Mutations in an antibody Fv against a DUF3077 protein

The target is a DUF3077 domain-containing protein from Pseudomonadaceae. The site is largely helical, with an adjoining loop, and mixes hydrophobic and charged side chains. All structures and binding effects described here come from computation rather than measurement.

Target sequence: MTGLDSDCKEALRYAIRNCPARTTGQLAAIDYAERAIRHGLNALSPLEQKTLALELGFWLTHYQRIQECSAPGPADVETAQTPALSPTSKID

Starting Fv: VH: EVQLVESGGGLVQPGGSLRLSCATSGFTFSDYEMSWVRQPPGKALEWLGFIHGRYLSYTTEYSASVKGRFSISRDNSQSILYLQMNTLRAEDSATYYCARSGDSDFGMDYWGQGTSVTVSS VL: DIVMTQSPSSLAVSAGEKVTMSCKSSQSLKLKFFGLNQLAWYQQKPGQSPKLLIYWASVRYSGVPDRFTGSGSGTDFTLTINGVQAEDLAVYYCKQFKKGYTFGGGTKLELK

Modelled complex:
């Protein structure tokens, strides 16, 4: 496997920034993601790749959702940006 | 232990409003995405919407079937989830469940026992 | 919106048999990263709230017996129960989590 493409690296960076890093699994997956960014997926064993995918899958899904909501349609080429998520819910 | 308890169901006329509550305990409520799911008698589950936990700034999403009529909110200080239902219709009659998703996955791992809503004239 | 279609709507089997049930989505549920599929399976026994069985199409939730196996990718998914037991009699729902959530219509499993 060759090195990661730019979009995959950005998805992994997004996941590293946002993951709570509270569990042993989350901490391990962050380490694996950093190694994959630097050295490609071939730097990880199959088990390490599975751990990375499952522990960071939540954040990778949210990255993709953000990109798809922000992606320009045919008419939006010049104004496309990657906005923050929607504002917080109303206080109750 | 994790507990979710819905309340506020009952009989309501078409066009009316009702607010459901889901009291929670046994976990750090503000960390978790919470959903409302309904089930008419003898029929399939229908997801209505969710509200994210603090890591995604408590933003909401709704199914197309209730968007604009229902709203989800949370009181993190009291650990209570709410569903405000407006402009109720007969097809909104169902058992209403609240459910918790994990803080790093999309699995609804804990569910309440449900509260019944009947919309009829 | 993503439509989730389950089949069959019901089936009856003898204890110990292998059961398969299908869940099809109107759009691919494949996340472009790492081959993950944005699908979960739930079990709902009569008179009970649903319980999570499987997430990411194939990962068993804690405490779920290994006779439950999820498989499939893209638009076609399967739940398999290898050696059905009486306690497995339930309605099974798939749920997509690519764009909001959508449950399928359910498959009711009965014992002959």
């Amino acid at each position: 496997m060759t090195g990661l493409d730019s979009d995959c690296k950005e998805a992994l960076r997004y996941a590293i920034r946002n993951c709570p890093a509270r569990t042993t699994g989350q901490l391990a997956a962050i380490d694996y993601a950093e190694r994959a960014i630097r050295h490609g997926l071939n730097a990880l064993s199959p088990l390490e790749q599975k751990t990375l995918a499952l522990e960071l899958g939540f954040w990778l899904t949210h990255y993709q959702r953000i990109q798809e909501c922000s992606a320009p349609g045919p008419a939006d080429v010049e104004t496309a940006q990657t906005p923050a998520l929607s504002p917080t819910s109303k206080i109750d | 232990e994790v507990q979710l308890v819905e309340s506020g169901g009952g009989l309501v006329q078409p066009g009316g409003s009702l607010r459901l509550s889901c009291a929670t305990s046994g976990f750090t409520f503000s960390d978790y995405e919470m959903s409302w799911v309904r089930q008419p008698p003898g029929k399939a589950l229908e997801w209505l919407g969710f509200i994210h936990g603090r890591y995604l700034s408590y933003t909401t999403e709704y199914s197309a079937s209730v968007k604009g009529r229902f709203s989800i909110s949370r009181d993190n200080s009291q650990s209570i989830l709410y569903l405000q239902m407006n402009t109720l219709r007969a097809e909104d009659s169902a058992t209403y469940y609240c459910a918790r998703s994990g803080d790093s996955d999309f699995g609804m791992d804990y569910w309440g026992q449900g509260t019944s809503v009947t919309v009829s004239s | 919106d993503i439509v989730m279609t389950q089949s069959p709507s019901s089936l009856a089997v003898s204890a110990g048999e292998k059961v398969t049930m299908s869940c099809k989505s109107s759009q691919s549920l494949k996340l472009k990263f790492f081959g993950l599929n944005q699908l979960a399976w739930y079990q709902q026994k009569p008179g009970q709230s649903p319980k999570l069985l499987i997430y990411w199409a194939s990962v068993r939730y804690s405490g779920v017996p290994d006779r439950f196996t999820g498989s499939g990718s893209g638009t076609d998914f399967t739940l398999t129960i290898n050696g059905v037991q009486a306690e497995d009699l339930a309605v099974y729902y798939c749920k997509q989590f690519k764009k909001g959530y959508t449950f399928g219509g359910g498959t009711k499993l009965e014992l002959k």

Numbering runs sequentially along each chain. Antibody residues are marked VH or VL, and unmarked residues belong to the target. Each trial mutates the parent, the best design up to that point.

Trial 1 combines VH D103T with VL L31Y/K32N. In the parent, VH Asp103 pairs with Arg22, VL Leu31 packs against Leu60, Thr61 and Gln64, and VL Lys32 bonds to Asp7 and Gln64. For binding, the combination is predicted to be highly detrimental. No reliable pose emerges. Lost salt bridges and added bulk are both plausible causes.

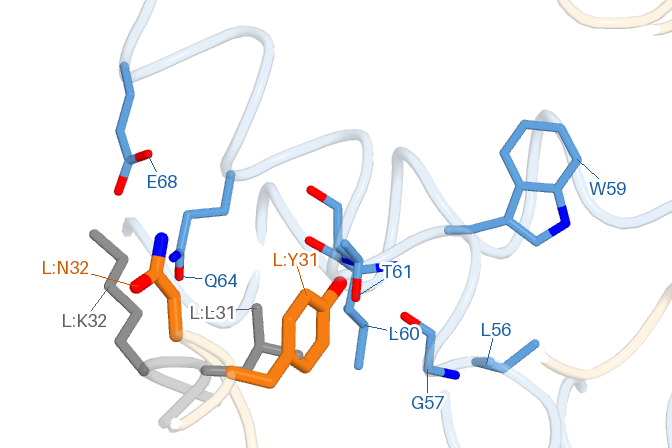
VL L31Y/K32N overlaid on the parent's pose near Leu60, Thr61 and Gln64, with old side chains gray, new ones orange and target residues blue. In every panel, a dashed line is a polar contact in that particular model; some don't hold up in repeat predictions, and the text doesn't count them.

Trial 2 tests VH G53S/D105G/F106Y. VH Gly53 has no steady contact, VH Asp105 grazes Phe58, and VH Phe106 lies against Phe58, Thr61 and His62. Relative to the parent, the modelled interaction is weaker. The tyrosine loses His62, and the shifted pose separates VL Phe33 from Leu60 and VL Phe34 from Ala53, which may explain the decline.

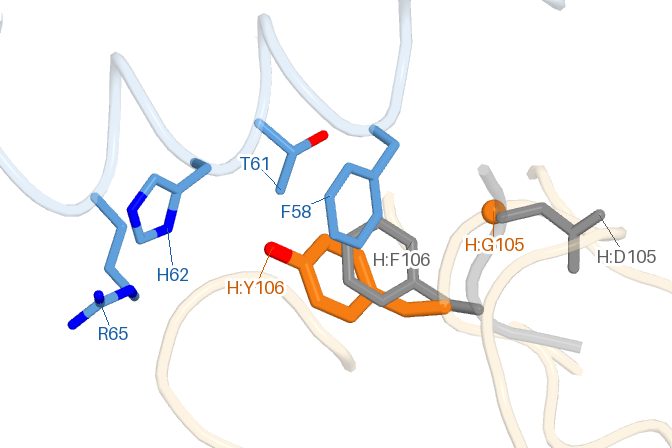
VH D105G/F106Y with Phe58, Thr61, His62 and Arg65.

Trial 3 makes VL L31I alone, changing the CDR-L1 leucine that rests on Leu60, Thr61 and Gln64. Under this mutation, predicted binding is much worse. The model finds no dependable pose. Isoleucine branches closer to the backbone, which this parent may accommodate poorly.

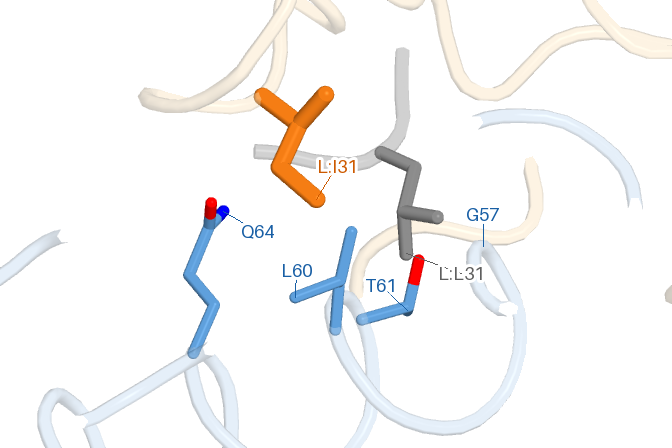
VL L31I beside Leu60, Thr61 and Gln64.

Trial 4 pairs VH D103S, at Arg22's salt-bridge partner, with VL L31F, at the same leucine. Here, computed binding goes down. Phenylalanine keeps the leucine's contacts, but serine only brushes Phe58. Hydrogen bonds from VH Tyr55 to Arg22 and VL Lys32 to Gln64 also disappear, so polar losses are a likely cause.

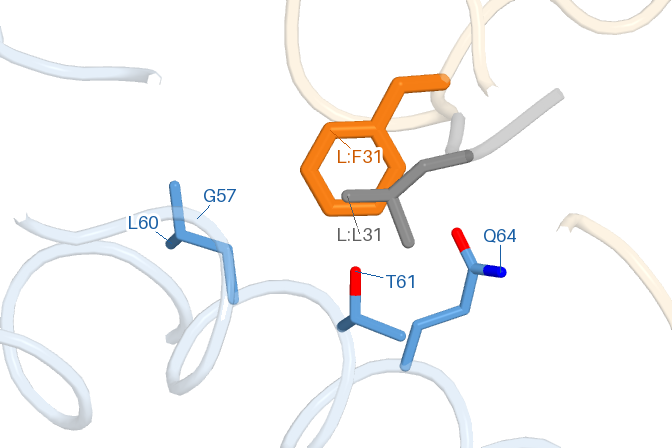
VL L31F beside Leu60, Thr61 and Gln64.

Trial 5 introduces VL Q38N/K99R, at residues that lightly touch Thr61 and Arg65, respectively. As far as binding goes, the pair is predicted to be beneficial, and it enters the parent. The new side chains remain peripheral, with the arginine also grazing Glu68. The shifted pose brings VL Phe33 against Asp7 and moves VH Arg54 away from Arg22, possibly easing repulsion.

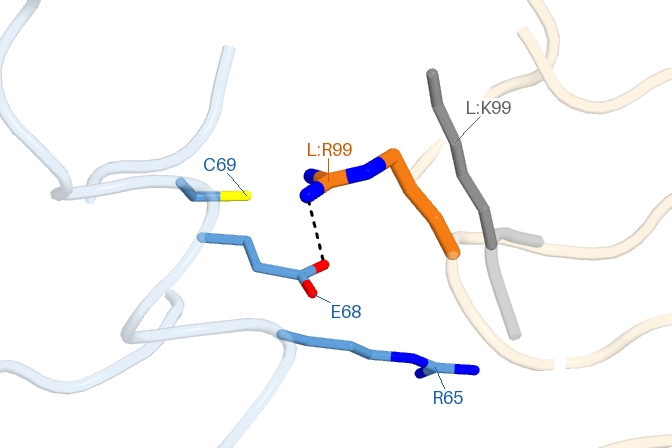
VL K99R with Arg65, Glu68 and Cys69.

Trial 6 tests VL L31Y/F97D/Y101D. VL Leu31 sits on Leu60, Thr61 and Gln64, VL Phe97 makes a backbone hydrogen bond with Arg65, and VL Tyr101 has no steady contact. Compared with the parent, the predicted interaction is far weaker. No credible pose results. Tyrosine at VL 31 recurs from trial 1, but replacing CDR-L3 aromatics with acids could also disturb that loop.

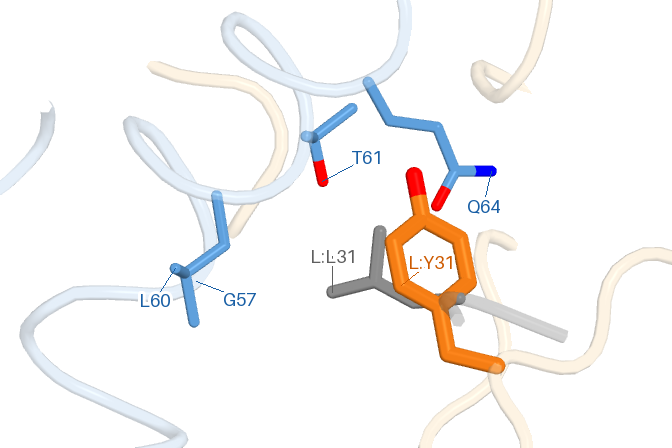
VL L31Y overlaid on the parent's pose near Leu60, Thr61 and Gln64.

Trial 7 makes VH F50Y, at a CDR-H2 ring that just reaches Arg65. With this mutation, modelled binding is better, and it is carried forward. The tyrosine hydrogen-bonds to Arg65, and VL Phe34 gains packing against Cys8. The added hydroxyl probably supplies a polar partner while preserving the ring's fit.

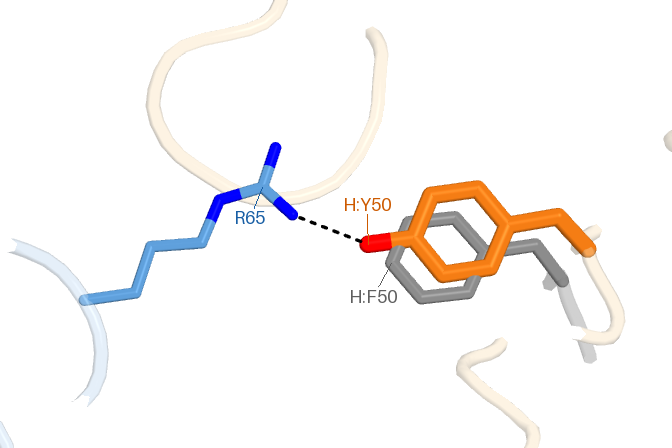
VH F50Y with Arg65.

Trial 8 combines VH D105G, at the fringe of Phe58, with VL L31I, at the contact with Leu60, Thr61 and Gln64. Predicted binding drops sharply. Glycine still skims Phe58, but isoleucine retains only Gln64. Together with trial 3, this suggests a poor isoleucine fit in these parents.

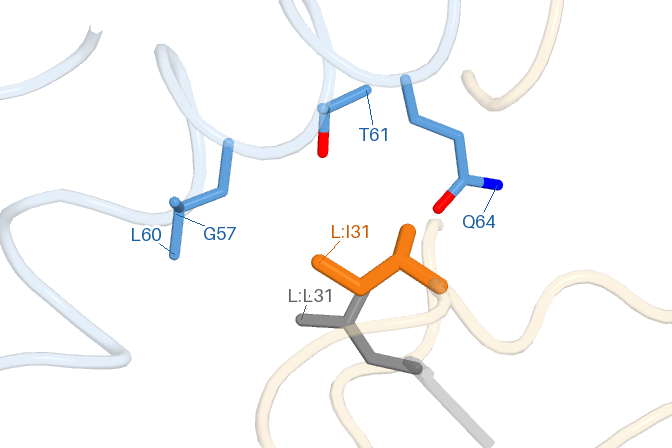
VL L31I near Leu60, Thr61 and Gln64.

Trial 9 combines VH D105G/F106V with VL F33Y. VH Asp105 grazes Phe58, VH Phe106 covers Phe58, Thr61, His62 and Arg65, and VL Phe33 lies among Asp7, Cys8, Ala11, Leu60 and Tyr63. For binding, the set is computed to be beneficial, and it joins the parent. Tyrosine keeps the ring's packing and hydrogen-bonds to Asp7, while valine retains only Phe58.

In the shifted pose, Arg65 exchanges its hydrogen bonds with VH Tyr50, VL Phe97 and VL Lys98 for a salt bridge to framework VH Glu61. VH Asp103 gains a backbone hydrogen bond with Gln26. The smaller CDR-H3 residues may permit this reseating, although no mutation can be credited individually.

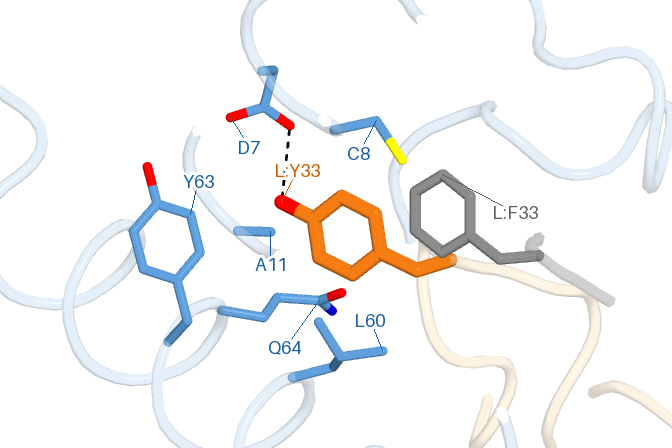
VL F33Y among Asp7, Cys8, Ala11, Leu60 and Tyr63.

Trial 10 tests VH Y50F/G53S with VL L31I. VH Tyr50 now only brushes Arg65, VH Gly53 makes no steady contact, and VL Leu31 holds its usual patch. Relative to the parent, the predicted interaction is neither stronger nor weaker, so the parent stays. Neither new VH residue engages the target, and isoleucine keeps Leu60, Thr61 and Gln64. Its tolerance apparently depends on the surrounding design.

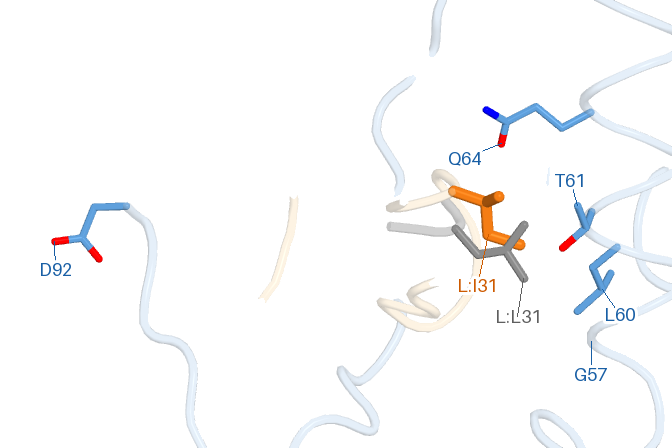
VL L31I with Leu60, Thr61 and Gln64.

Trial 11 makes VL Y61N, at a CDR-L2 residue with no lasting target contact. Under this mutation, computed binding is essentially unaffected, and it is not retained. Asparagine makes no contact either, consistent with a position outside the interface.

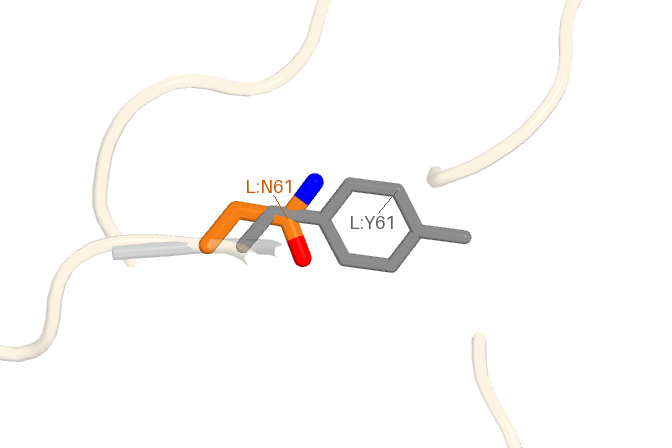
VL Y61N, with no target residue close enough to draw.

Trial 12 tests VH Y55W/D103G. VH Tyr55 rests on Pro20 and Trp59, and VH Asp103 has its backbone hydrogen bond with Gln26. Here, modelled binding goes down. Tryptophan keeps the same partners, but glycine loses Gln26, and VH Arg54 again approaches Arg22. The lost bond and renewed repulsion may both contribute.

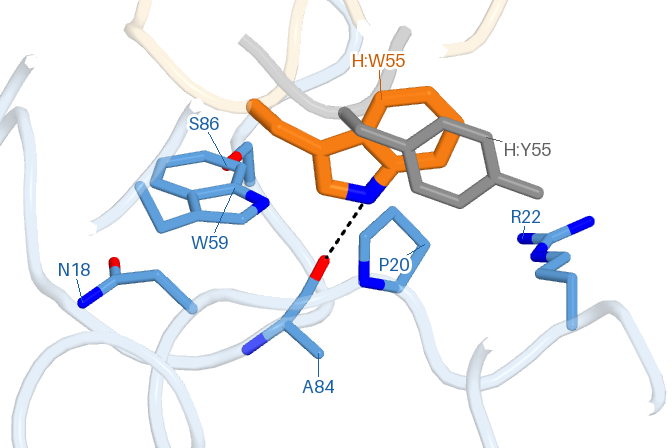
VH Y55W with Pro20, Arg22 and Trp59.

Trial 13 makes VH H52R, at a histidine that skims Phe58. As far as binding goes, the mutation is predicted to be neutral, and the parent stands. Arginine packs against Phe58 but brings positive charge near Arg65, and the effects may cancel.

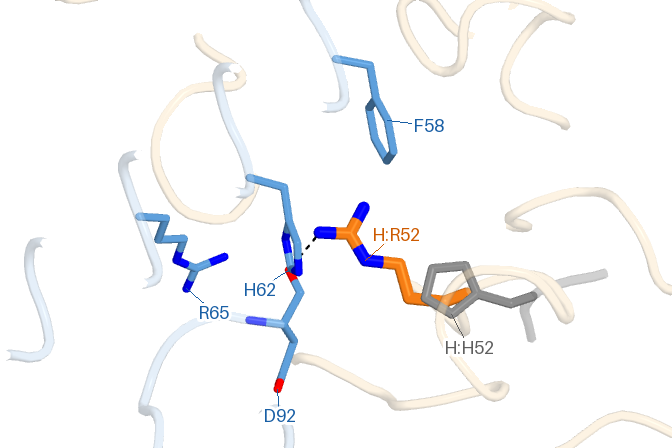
VH H52R with Phe58, His62 and Arg65.

Trial 14 combines VH Y32D with VL Y33F/G100S. VH Tyr32 and VL Gly100 graze Arg22 and Arg65, respectively, while VL Tyr33 bonds to Asp7 and packs from Cys8 across to Leu60. Against the parent, the computed interaction is weaker. Aspartate and serine make no steady contact, and phenylalanine loses Leu60 and the Asp7 hydrogen bond. Arg65 returns from VH Glu61 to the CDR-L3 backbone, and the Gln26 bond breaks. This partial reversal of trial 9 suggests, without isolating it, a role for the tyrosine hydroxyl.

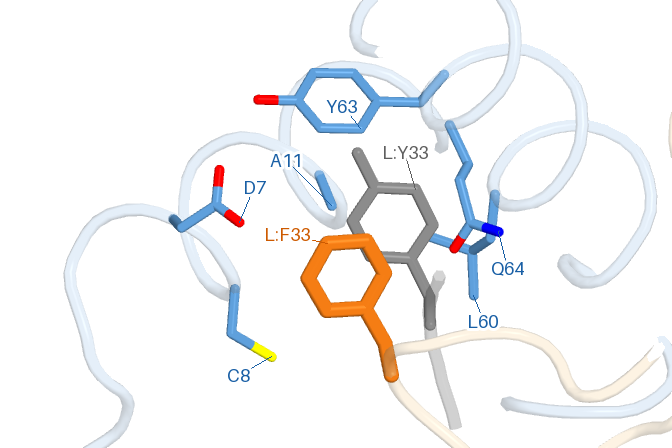
VL Y33F among Asp7, Cys8, Ala11, Leu60 and Tyr63.

Trial 15 tests VL L31I/K98D/Y101H. VL Leu31 contacts Leu60, Thr61 and Gln64, VL Lys98 lightly touches Arg65 and its neighbors, and VL Tyr101 is disengaged. With these mutations, predicted binding is about the same, and none is kept. Isoleucine preserves the packing, and histidine makes no steady contact. Aspartate pairs with Arg65 while VH Glu61 lets go, apparently trading one salt bridge for another.

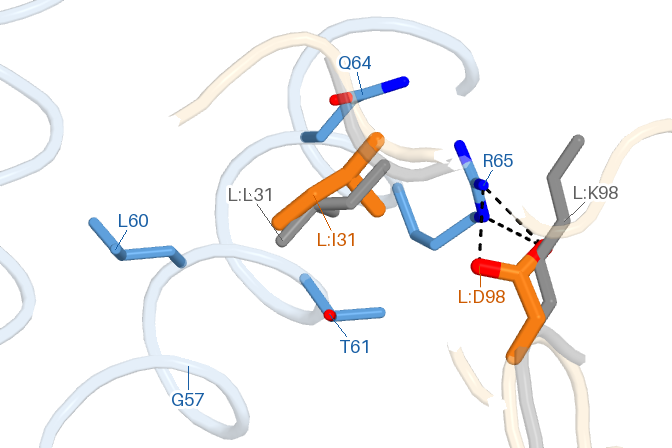
VL L31I/K98D near Leu60, Gln64 and Arg65, with the parent overlaid on the new pose.

Trial 16 combines VH D31S with VL Y33Q/L36F. VH Asp31 forms a salt bridge with Arg22, VL Tyr33 spans Asp7 to Tyr63, and VL Leu36 touches Ala53. Computed binding falls steeply. Serine loses Arg22, and glutamine moves to Leu4, Asp5 and Cys8, abandoning most of the ring's partners. Phenylalanine adds Leu52, but VL Phe34 loses it, and the VH bonds to Arg65 and Gln26 break. The polar and aromatic losses probably compound.

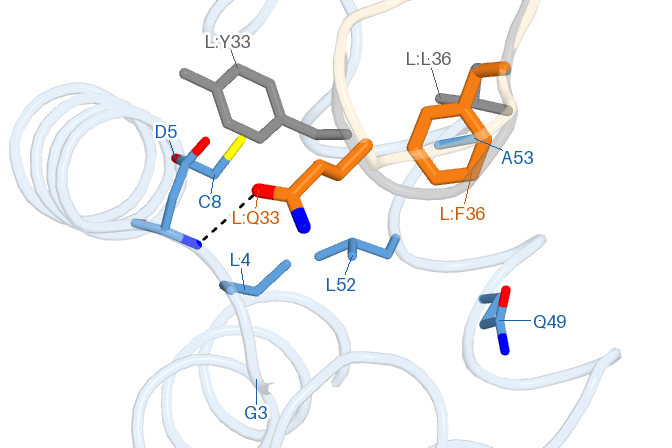
VL Y33Q/L36F near Leu4, Asp5, Cys8, Leu52 and Ala53, with the parent overlaid on the new pose.

Trial 17 tests VL L31I/K98D, at the leucine on Leu60, Thr61 and Gln64 and the lysine skirting Arg65. For binding, the pair is predicted to be neutral, leaving the parent in place. Isoleucine again keeps the packing, and aspartate again takes over Arg65 from VH Glu61, which would explain the lack of gain.

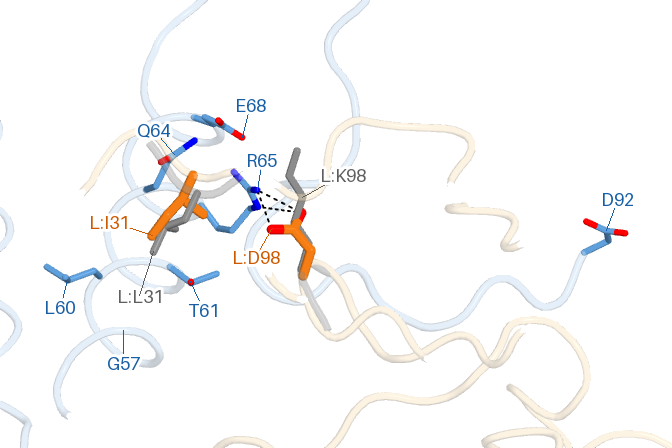
VL L31I/K98D with Leu60, Thr61, Gln64 and Arg65.

The best design is the product of trial 9, carrying VH F50Y/D105G/F106V and VL F33Y/Q38N/K99R. It is predicted to bind far better than the start, with a confidently modelled interface.

Final Fv: VH: EVQLVESGGGLVQPGGSLRLSCATSGFTFSDYEMSWVRQPPGKALEWLGYIHGRYLSYTTEYSASVKGRFSISRDNSQSILYLQMNTLRAEDSATYYCARSGDSGVGMDYWGQGTSVTVSS VL: DIVMTQSPSSLAVSAGEKVTMSCKSSQSLKLKYFGLNNLAWYQQKPGQSPKLLIYWASVRYSGVPDRFTGSGSGTDFTLTINGVQAEDLAVYYCKQFKRGYTFGGGTKLELK

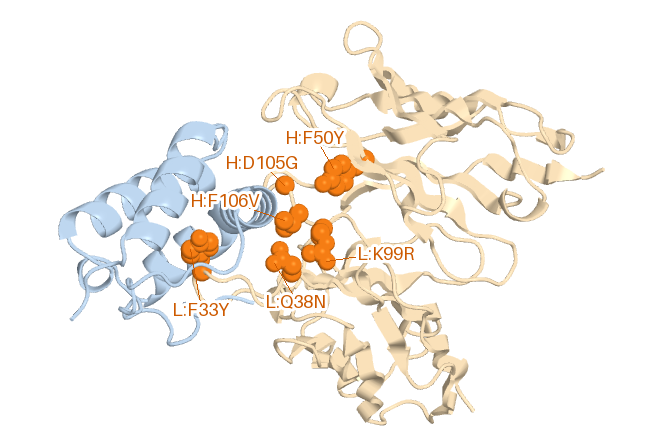
The final complex, with the target pale blue, the Fv pale orange and side chains that differ from the start as orange spheres.

The predictions favor a hydrophobic CDR-L1 edged with polar contacts. VL 33 suits tyrosine, which packs against Cys8, Ala11, Leu60 and Tyr63 and bonds to Asp7 alongside VL Lys32. Leucine is the safest choice at VL 31, with isoleucine tolerated only in the later parent. VL Phe34, never mutated, lies among Leu12, Leu41, Leu52 and Leu60, while VL Trp56 and VL Val59 cover Leu54. VH Tyr55, VH Leu56 and VH Val106 provide nonpolar cover for Pro20, Phe58 and Trp59.

The favored designs also give the target's arginines acidic partners, VH Asp31 for Arg22 and VH Glu61 for Arg65, and keep VH Asp103 near Gln26. Offering Arg65 another acid at VL 98 brings no predicted gain. The models argue against crowding these arginines with positive charge and, though only from combined mutations, against aromatics at VL 31, losing the ring at VL 33, or removing the aspartates at VH 31 and VH 103.